Fitting an antibody to a charged and hydrophobic face of TolB

How does an antibody settle onto a surface where exposed hydrophobic side chains lie among lysines, arginines and glutamates? Covering the greasy parts means displacing water from their polar neighbours, which then need new partners. That is the problem at this site on TolB from Alteribacillus bidgolensis. We have no binding measurements, so every structure and outcome here comes from a prediction model.

Here is the target: MAPERYEGEDGFFQIAAISAGSDIKEVCRNEAFHSLMPYGSRPQIIKTEIHSQEACFIFPSSDQPLELEEQTAFIVRYPSPVYIQDEQYNYFILWASKDEIHEFVSTLAFINT

And here is the starting antibody Fv: VH: QVQLVQSGAEVKKPGSSVKVSCKASGGTLGRNPISWVRQAPGQGLEWMGWIVPSYGITNYAQKFQGRVIITADESSNTAYMELNSLKSEDTAVYYCAKEEEGKDDDGGYYSDGAFYIWGQGTMVTVSS VL: DIVLTQTPLSLPVSLGDQASISCRSSQSSVDDDGNSLLHWYLQKPGQSPKLLIYKASNRYSGVPDRFSGSGSGTDFTLKISRVEAEDLGVYFCSQIGWTGRHTFGAGTKLELK

Co-folded model of the target and the binder:
Amino acid sequence: MAPERYEGEDGFFQIAAISAGSDIKEVCRNEAFHSLMPYGSRPQIIKTEIHSQEACFIFPSSDQPLELEEQTAFIVRYPSPVYIQDEQYNYFILWASKDEIHEFVSTLAFINT
Amino acid sequence: QVQLVQSGAEVKKPGSSVKVSCKASGGTLGRNPISWVRQAPGQGLEWMGWIVPSYGITNYAQKFQGRVIITADESSNTAYMELNSLKSEDTAVYYCAKEEEGKDDDGGYYSDGAFYIWGQGTMVTVSS
Amino acid sequence: DIVLTQTPLSLPVSLGDQASISCRSSQSSVDDDGNSLLHWYLQKPGQSPKLLIYKASNRYSGVPDRFSGSGSGTDFTLKISRVEAEDLGVYFCSQIGWTGRHTFGAGTKLELK
Repeated sequence: MAPERYEGEDGFFQIAAISAGSDIKEVCRNEAFHSLMPYGSRPQIIKTEIHSQEACFIFPSSDQPLELEEQTAFIVRYPSPVYIQDEQYNYFILWASKDEIHEFVSTLAFINT
Repeated sequence: QVQLVQSGAEVKKPGSSVKVSCKASGGTLGRNPISWVRQAPGQGLEWMGWIVPSYGITNYAQKFQGRVIITADESSNTAYMELNSLKSEDTAVYYCAKEEEGKDDDGGYYSDGAFYIWGQGTMVTVSS
Repeated sequence: DIVLTQTPLSLPVSLGDQASISCRSSQSSVDDDGNSLLHWYLQKPGQSPKLLIYKASNRYSGVPDRFSGSGSGTDFTLKISRVEAEDLGVYFCSQIGWTGRHTFGAGTKLELK
């Protein structure tokens, strides 16, 4: 699914939903070590949890290309699958700068549908 | 070799707060979690929470959620643990501990969760 | 959260004895390579804890060969082949879960008869 990018005076964020991956460990690893190396050659994966859902942060190594604006990621499993245009998605991903990602994550909430 | 040096012992009254410092030398606090662990007299070890200093993200044990605030200051290479609304059962030695030995590491993957380096401990006594 | 149960809580020994300490976890926790994220520490009287064994079976630098760790899944054992005076103290196991939170066992006090 293509990400949606949102920009403001204080920076940017992007969000998407992910359908692939058997569990949170696999999804986090596949994102961190994506073949295009969007997080540089040695990304860091930090385990965490929000709202009773296992999650991870992905932080770039120092060799991340500058055009990626210190992009970091946060991935969490939806409590229940989300359907968008008849496709099932199991994981939420948020991209933001390393300085802002924790504030964006702190505002996340899951809404029953 | 990274070493963790903590602030000195404190005596506090119930209802007050304490802020313990943990300064790294011989390396940076860096990108790996630094944890706070306490030990009441004659008791076992109790994990309180961690911060990843480079990113400011925290994780707290549920028991301490709402009472503990863990911060870090990269410019002084120091982590802090503040515990609010102190009670007599908060009397303990408070340790900081670092997961990756000596390394400001871009290593990828998950931390193994081992505490390789410990501070010397800070005794906090809560009494009326 | 993970619960770690150590047995025994007190282990009286004579110097030269073999000692064995058990740690049972309420749930398995492994890294991407399948290594158990269970660790052992020794706290000597008046000192901070010190790492002995990481990832179930790996001796930390400077730890004598008389210490060995074993186990997988949820059942783990620390053995001391011949107890020496400097081995006396309290032994703790620890584990990190996918939530990023740590748990310690209650400790096993190794003491002279």

Numbering runs sequentially along each chain. Antibody residues carry VH or VL, and all others belong to the target. At the outset, VH CDR-H2 covers the strand residues Ile46, Phe57 and Phe59, CDR-H3 reaches Phe33, Ile45 and Lys47, and VL Trp98 lies between a helix and the strands. Each mutant is made from, and compared with, the baseline, our best design so far.

We begin with VH p.Lys103Tyr in CDR-H3 and VL p.Thr99Ser in CDR-L3. The modelled interface improves. Neither residue at VH 103 holds a steady contact, and VL Ser99 rests against Glu49 as threonine did. Elsewhere, backbone hydrogen bonds form from VH Tyr109 to Ile45 and from VL Trp98 to Thr48. The loops may be seating better, though we cannot divide the credit. Both swaps enter the baseline.

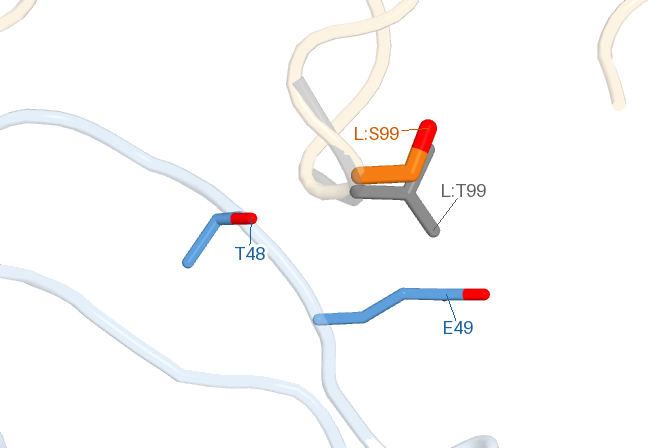
VL p.Thr99Ser beside Thr48 and Glu49, with the old side chain gray, the new one orange and target residues blue. The close-ups each come from a single predicted structure, whose polar contacts are dashed; a bond that most other predictions lack is treated as absent in the text.

Next comes VH p.Gly108Val in CDR-H3, and predicted affinity is higher. Glycine only grazed Pro43, Gln44 and Ile45, whereas valine packs against Phe33 and Ile45, probably filling a hydrophobic gap between helix and strand. VH Asp112 also gains a salt bridge to Lys47, and the VL Val30 backbone a hydrogen bond to Lys25. We carry the valine forward.

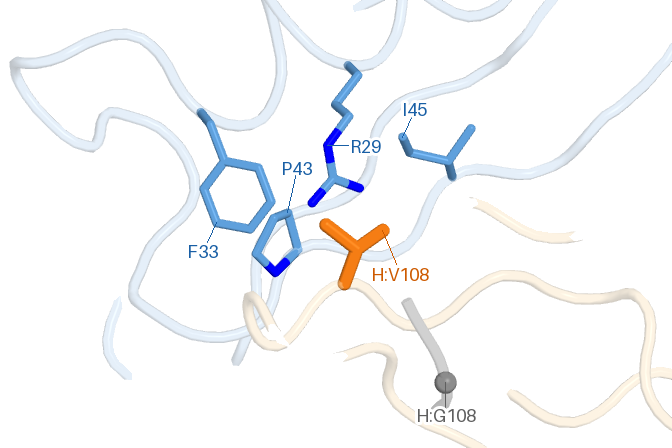
VH p.Gly108Val with Arg29, Phe33, Pro43 and Ile45, the old binder overlaid on the new pose.

Now take VH p.Arg31Tyr in CDR-H1 with VL p.Ser99Tyr. This mutant ranks far lower. The arginine hydrogen-bonded to Gln44 and the serine sat against Glu49, but the mutant has no reliable pose, so we cannot read new contacts or blame either tyrosine. The baseline stays.

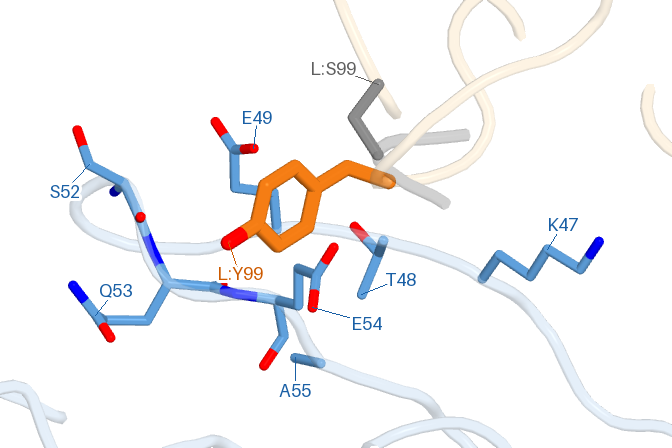
VL p.Ser99Tyr overlaid on the earlier pose, near Lys47, Thr48, Glu49 and Glu54.

With VH p.Tyr109Phe and VH p.Tyr110Trp, both in CDR-H3, predicted affinity is about unchanged. VH Tyr109 made backbone hydrogen bonds to Pro43 and Ile45, while phenylalanine merely brushes Ile45. The tryptophan keeps Ile45 but gives up Lys47. A new bond from VH Arg31 to the Arg42 backbone may offset these losses. Neither swap is kept.

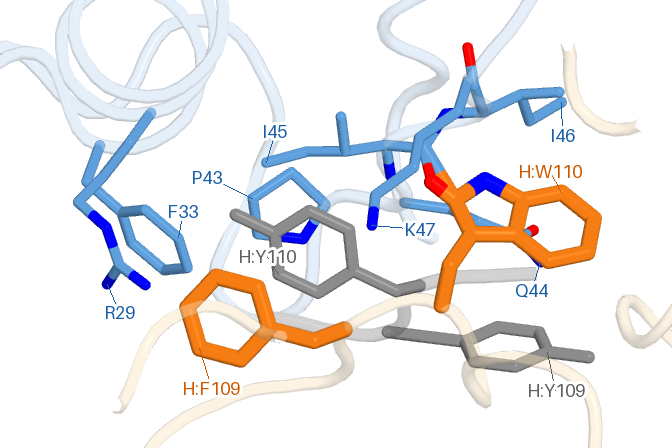
VH p.Tyr109Phe and p.Tyr110Trp with Arg29, Phe33 and Pro43 through Lys47.

Pairing VH p.Asp106His in CDR-H3 with VL p.Ser99Ala is predicted to impair binding severely. Histidine still touches Arg29 but loses the aspartate's salt bridge to it and the packing on Phe33. Alanine contacts Thr48 and Glu49, yet VL Trp98 loses its backbone bond to Thr48. Either change could be costly, and we drop both.

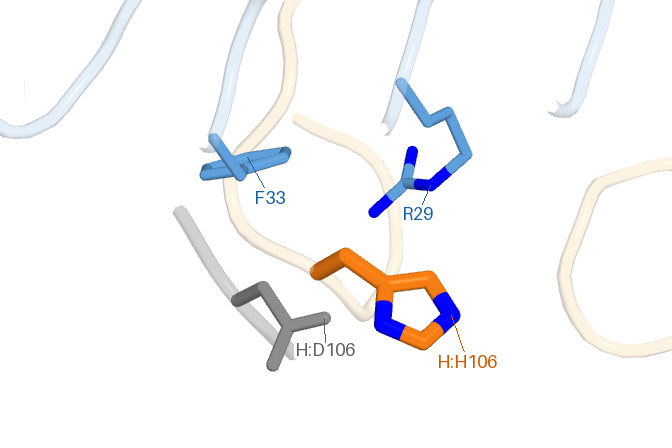
VH p.Asp106His beside Arg29 and Phe33.

What about VH p.Asp106Ser with VL p.Asp32Ser in CDR-L1? The mutant ranks about level, so the baseline holds. VH Ser106 trades the salt bridge for a hydrogen bond to Arg29 and keeps Phe33. VL Ser32 gives up salt bridges to Lys25 and Arg29. These charge pairs appear dispensable, perhaps because water competes well for them.

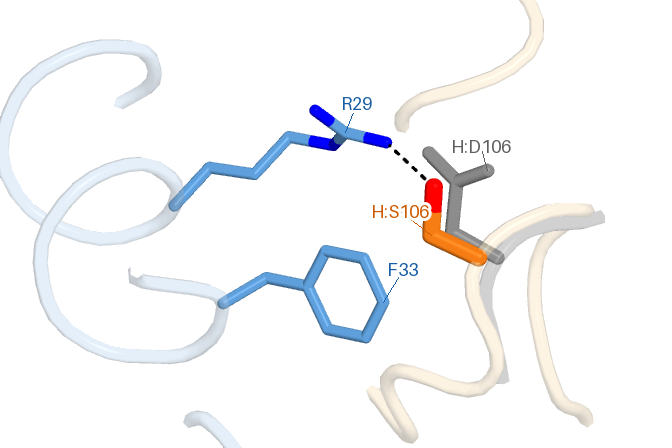
VH p.Asp106Ser beside Arg29 and Phe33.

We turn to VH p.Ser111Trp in CDR-H3 and VL p.Asp32Trp. The modelled interface deteriorates sharply. VH Trp111 packs against Ile46 but loses the serine's hydrogen bonds to Gln44 and the Ile45 backbone. VL Trp32 lies against Lys25, Arg29 and Ile45, without salt bridges. Meanwhile VH Tyr110 leaves Ile45 and Lys47, and VH Asp112 loses its salt bridge, suggesting that the bulk displaces CDR-H3. We discard both.

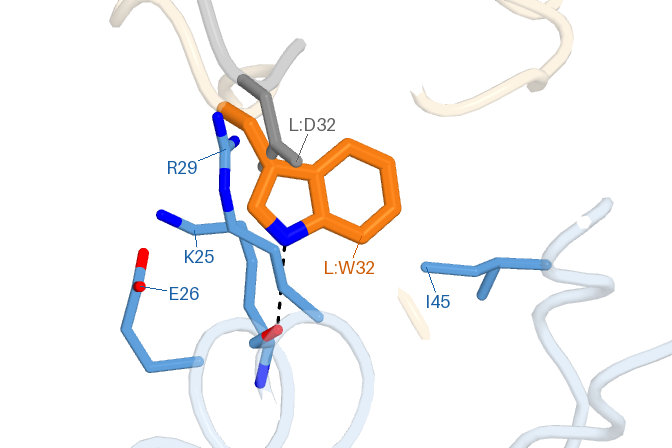
VL p.Asp32Trp with Lys25, Glu26, Arg29 and Ile45.

Combining VH p.Ser111Asn with VL p.Gly97Leu in CDR-L3 leaves predicted binding much the same. Asparagine exchanges the serine's bonds for packing on Ile46 and Lys47 and a hydrogen bond to the Lys47 backbone. Leucine finds no steady partner where glycine skimmed Lys47, and the VL Trp98 backbone bond to Thr48 disappears. Gains and losses may cancel, and the baseline is unchanged.

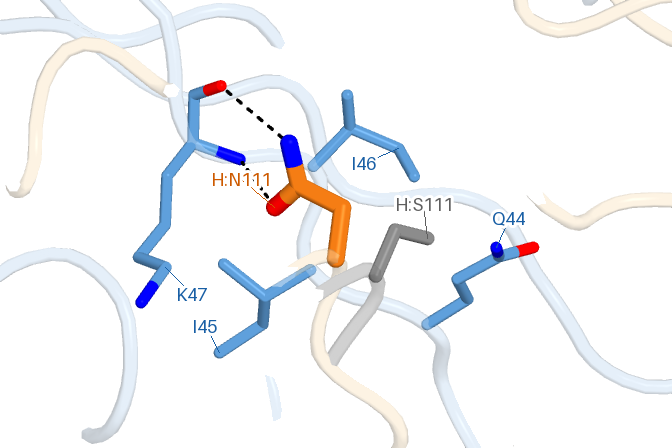
VH p.Ser111Asn along Gln44, Ile45, Ile46 and Lys47.

Restoring threonine with VL p.Ser99Thr is predicted to destabilize the complex greatly. Both residues touch Glu49, but the salt bridge from VH Asp112 to Lys47 vanishes. The extra methyl group may shift the neighbouring loops, although the contacts hardly explain so large an effect. This swap stands alone, so serine is clearly preferred here, and it stays.

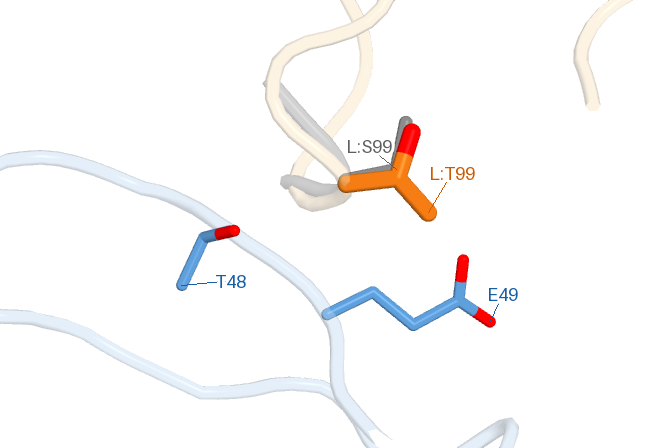
VL p.Ser99Thr beside Thr48 and Glu49.

For VH p.Tyr109Gly with VL p.Asp32Phe, predicted affinity is lower. Glycine preserves the backbone bonds to Pro43 and Ile45 but loses the packing on Gln44. Phenylalanine replaces salt bridges with packing on Lys25, Arg29 and Ile45. As with tryptophan at VL 32, VH Tyr110 loses its contacts, so the rings may be competing for Ile45. Neither swap survives.

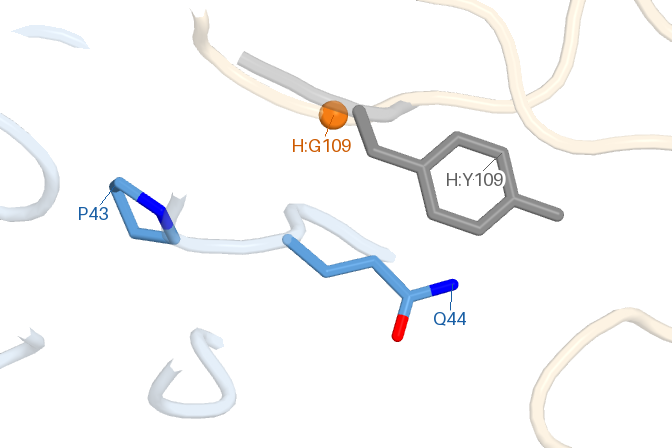
VH p.Tyr109Gly beside Pro43 and Gln44.

The mutant carrying VH p.Arg31Asn and VL p.Gly100Asn in CDR-L3 ranks much lower. The shorter VH Asn31 scarcely reaches Gln44. VL Asn100 bonds to the Lys47 backbone, which glycine hardly approached, but the VH Asp112 salt bridge and the backbone pairing of VL Trp98 with Thr48 are lost. New hydrogen bonds apparently fail to compensate, and we keep the baseline.

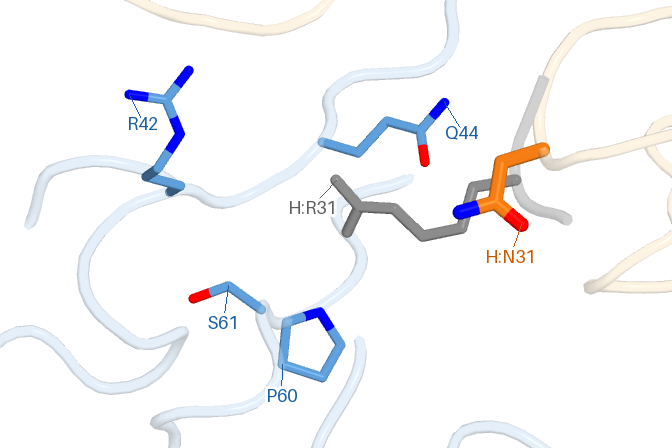
VH p.Arg31Asn with Arg42, Gln44, Pro60 and Ser61.

Under VH p.Arg31Leu and VL p.Asp32Val, the modelled interface deteriorates. Leucine retains the backbone bond to Gln44 but cannot make the side-chain one. Valine touches only Lys25, without a salt bridge, and VH Tyr55 loses its hold on Gln44 and Ile46. Hydrophobic groups seem poorly matched to these polar partners, and both swaps are set aside.

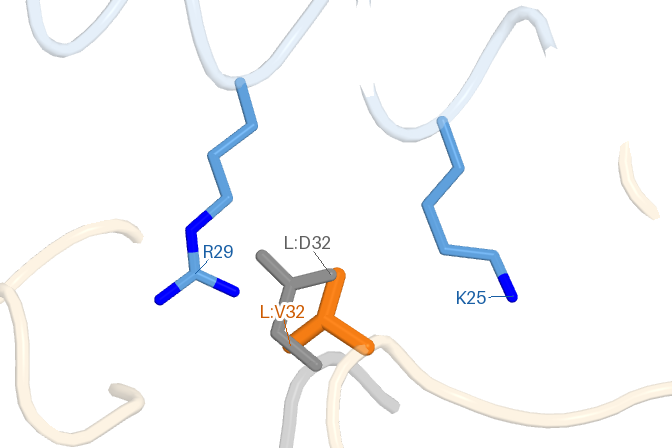
VL p.Asp32Val beside Lys25 and Arg29.

Now VH p.Ser111Asn is joined to VL p.Asp32Ser, and the pair is predicted to improve binding. Asparagine again leaves Gln44 and Ile45 to pack on Ile46 and Lys47 and bond to the Lys47 backbone. VL Ser32 sheds the salt bridges and makes no steady contact, while VH Ile57 takes over from VH Tyr55 on Ile46. Each swap appeared earlier in a neutral pair, so the gain may depend on their combination. This becomes the baseline.

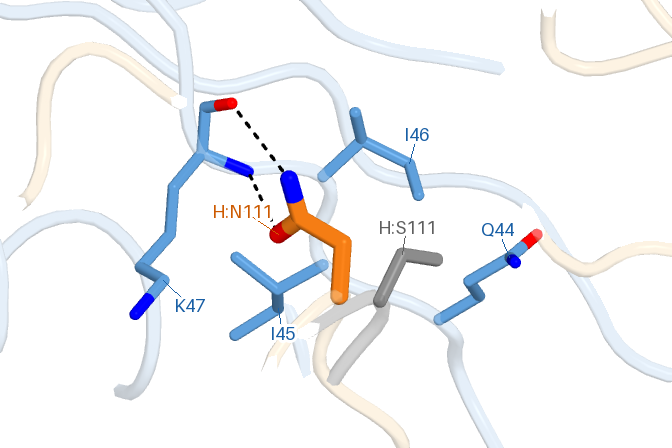
VH p.Ser111Asn with Gln44 through Lys47.

With VH p.Tyr55Phe in CDR-H2 and VH p.Tyr110Trp, the ranking barely moves. Phenylalanine covers Phe59 and Lys98 just as tyrosine did, suggesting that the hydroxyl matters little. Tryptophan adds Lys25 and Arg29 to Ile45 and Lys47 without evident benefit, so we keep both tyrosines.

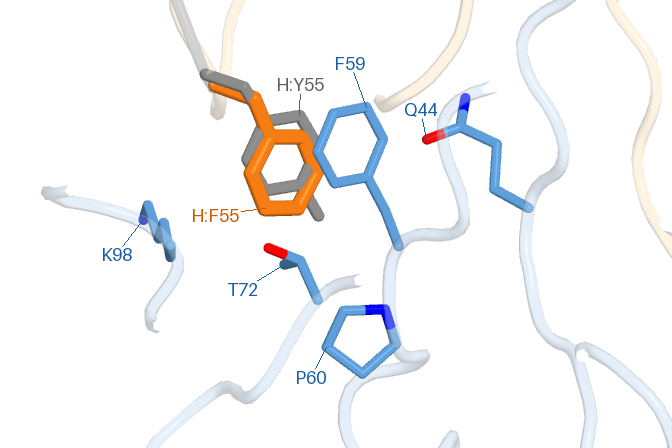
VH p.Tyr55Phe with Gln44, Phe59, Pro60, Thr72 and Lys98.

Our best design therefore carries VH p.Lys103Tyr, p.Gly108Val and p.Ser111Asn, with VL p.Asp32Ser and p.Thr99Ser. It ranks far higher than the start, and its interface, where VH Tyr103 now touches Arg42, is predicted with confidence.

Its sequence is: VH: QVQLVQSGAEVKKPGSSVKVSCKASGGTLGRNPISWVRQAPGQGLEWMGWIVPSYGITNYAQKFQGRVIITADESSNTAYMELNSLKSEDTAVYYCAKEEEGYDDDGVYYNDGAFYIWGQGTMVTVSS VL: DIVLTQTPLSLPVSLGDQASISCRSSQSSVDSDGNSLLHWYLQKPGQSPKLLIYKASNRYSGVPDRFSGSGSGTDFTLKISRVEAEDLGVYFCSQIGWSGRHTFGAGTKLELK

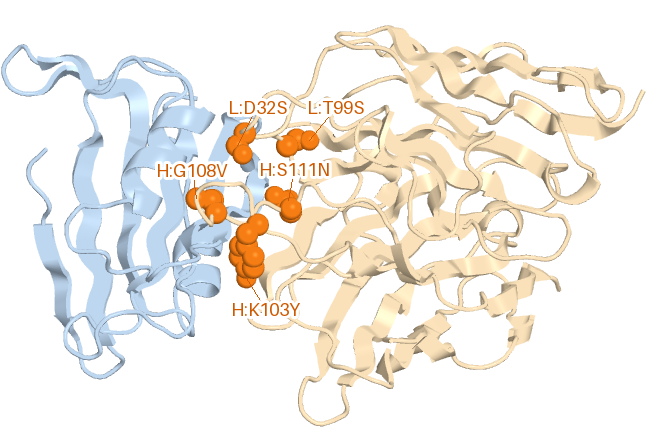
The final complex, target pale blue and binder pale orange, with changed side chains as orange spheres.

So what does this target want? The predictions favor hydrophobic cover: valine at VH 108 against Phe33 and Ile45, aromatic rings at VH 55 and 110, and VH Trp50, Val52 and Ile57 over Ile46. They favor bonds to the backbone from Pro43 to Thr48, made by VH Tyr109, VH Asn111 and VL Trp98, whose ring also lies against Ile24, Lys25 and Cys28. The best model pairs VH Asp112 with Lys47, VL Arg101 with Glu49, and VH Arg31 with Gln44, while the salt bridges to Lys25 and Arg29 look negotiable.

The predictions also favor serine at VL 99, where even threonine is costly, and a small polar residue at VL 32. With the caution that these swaps came only in pairs, they argue against replacing VH Arg31, putting hydrophobic side chains at VL 32, or crowding VH 111 with tryptophan.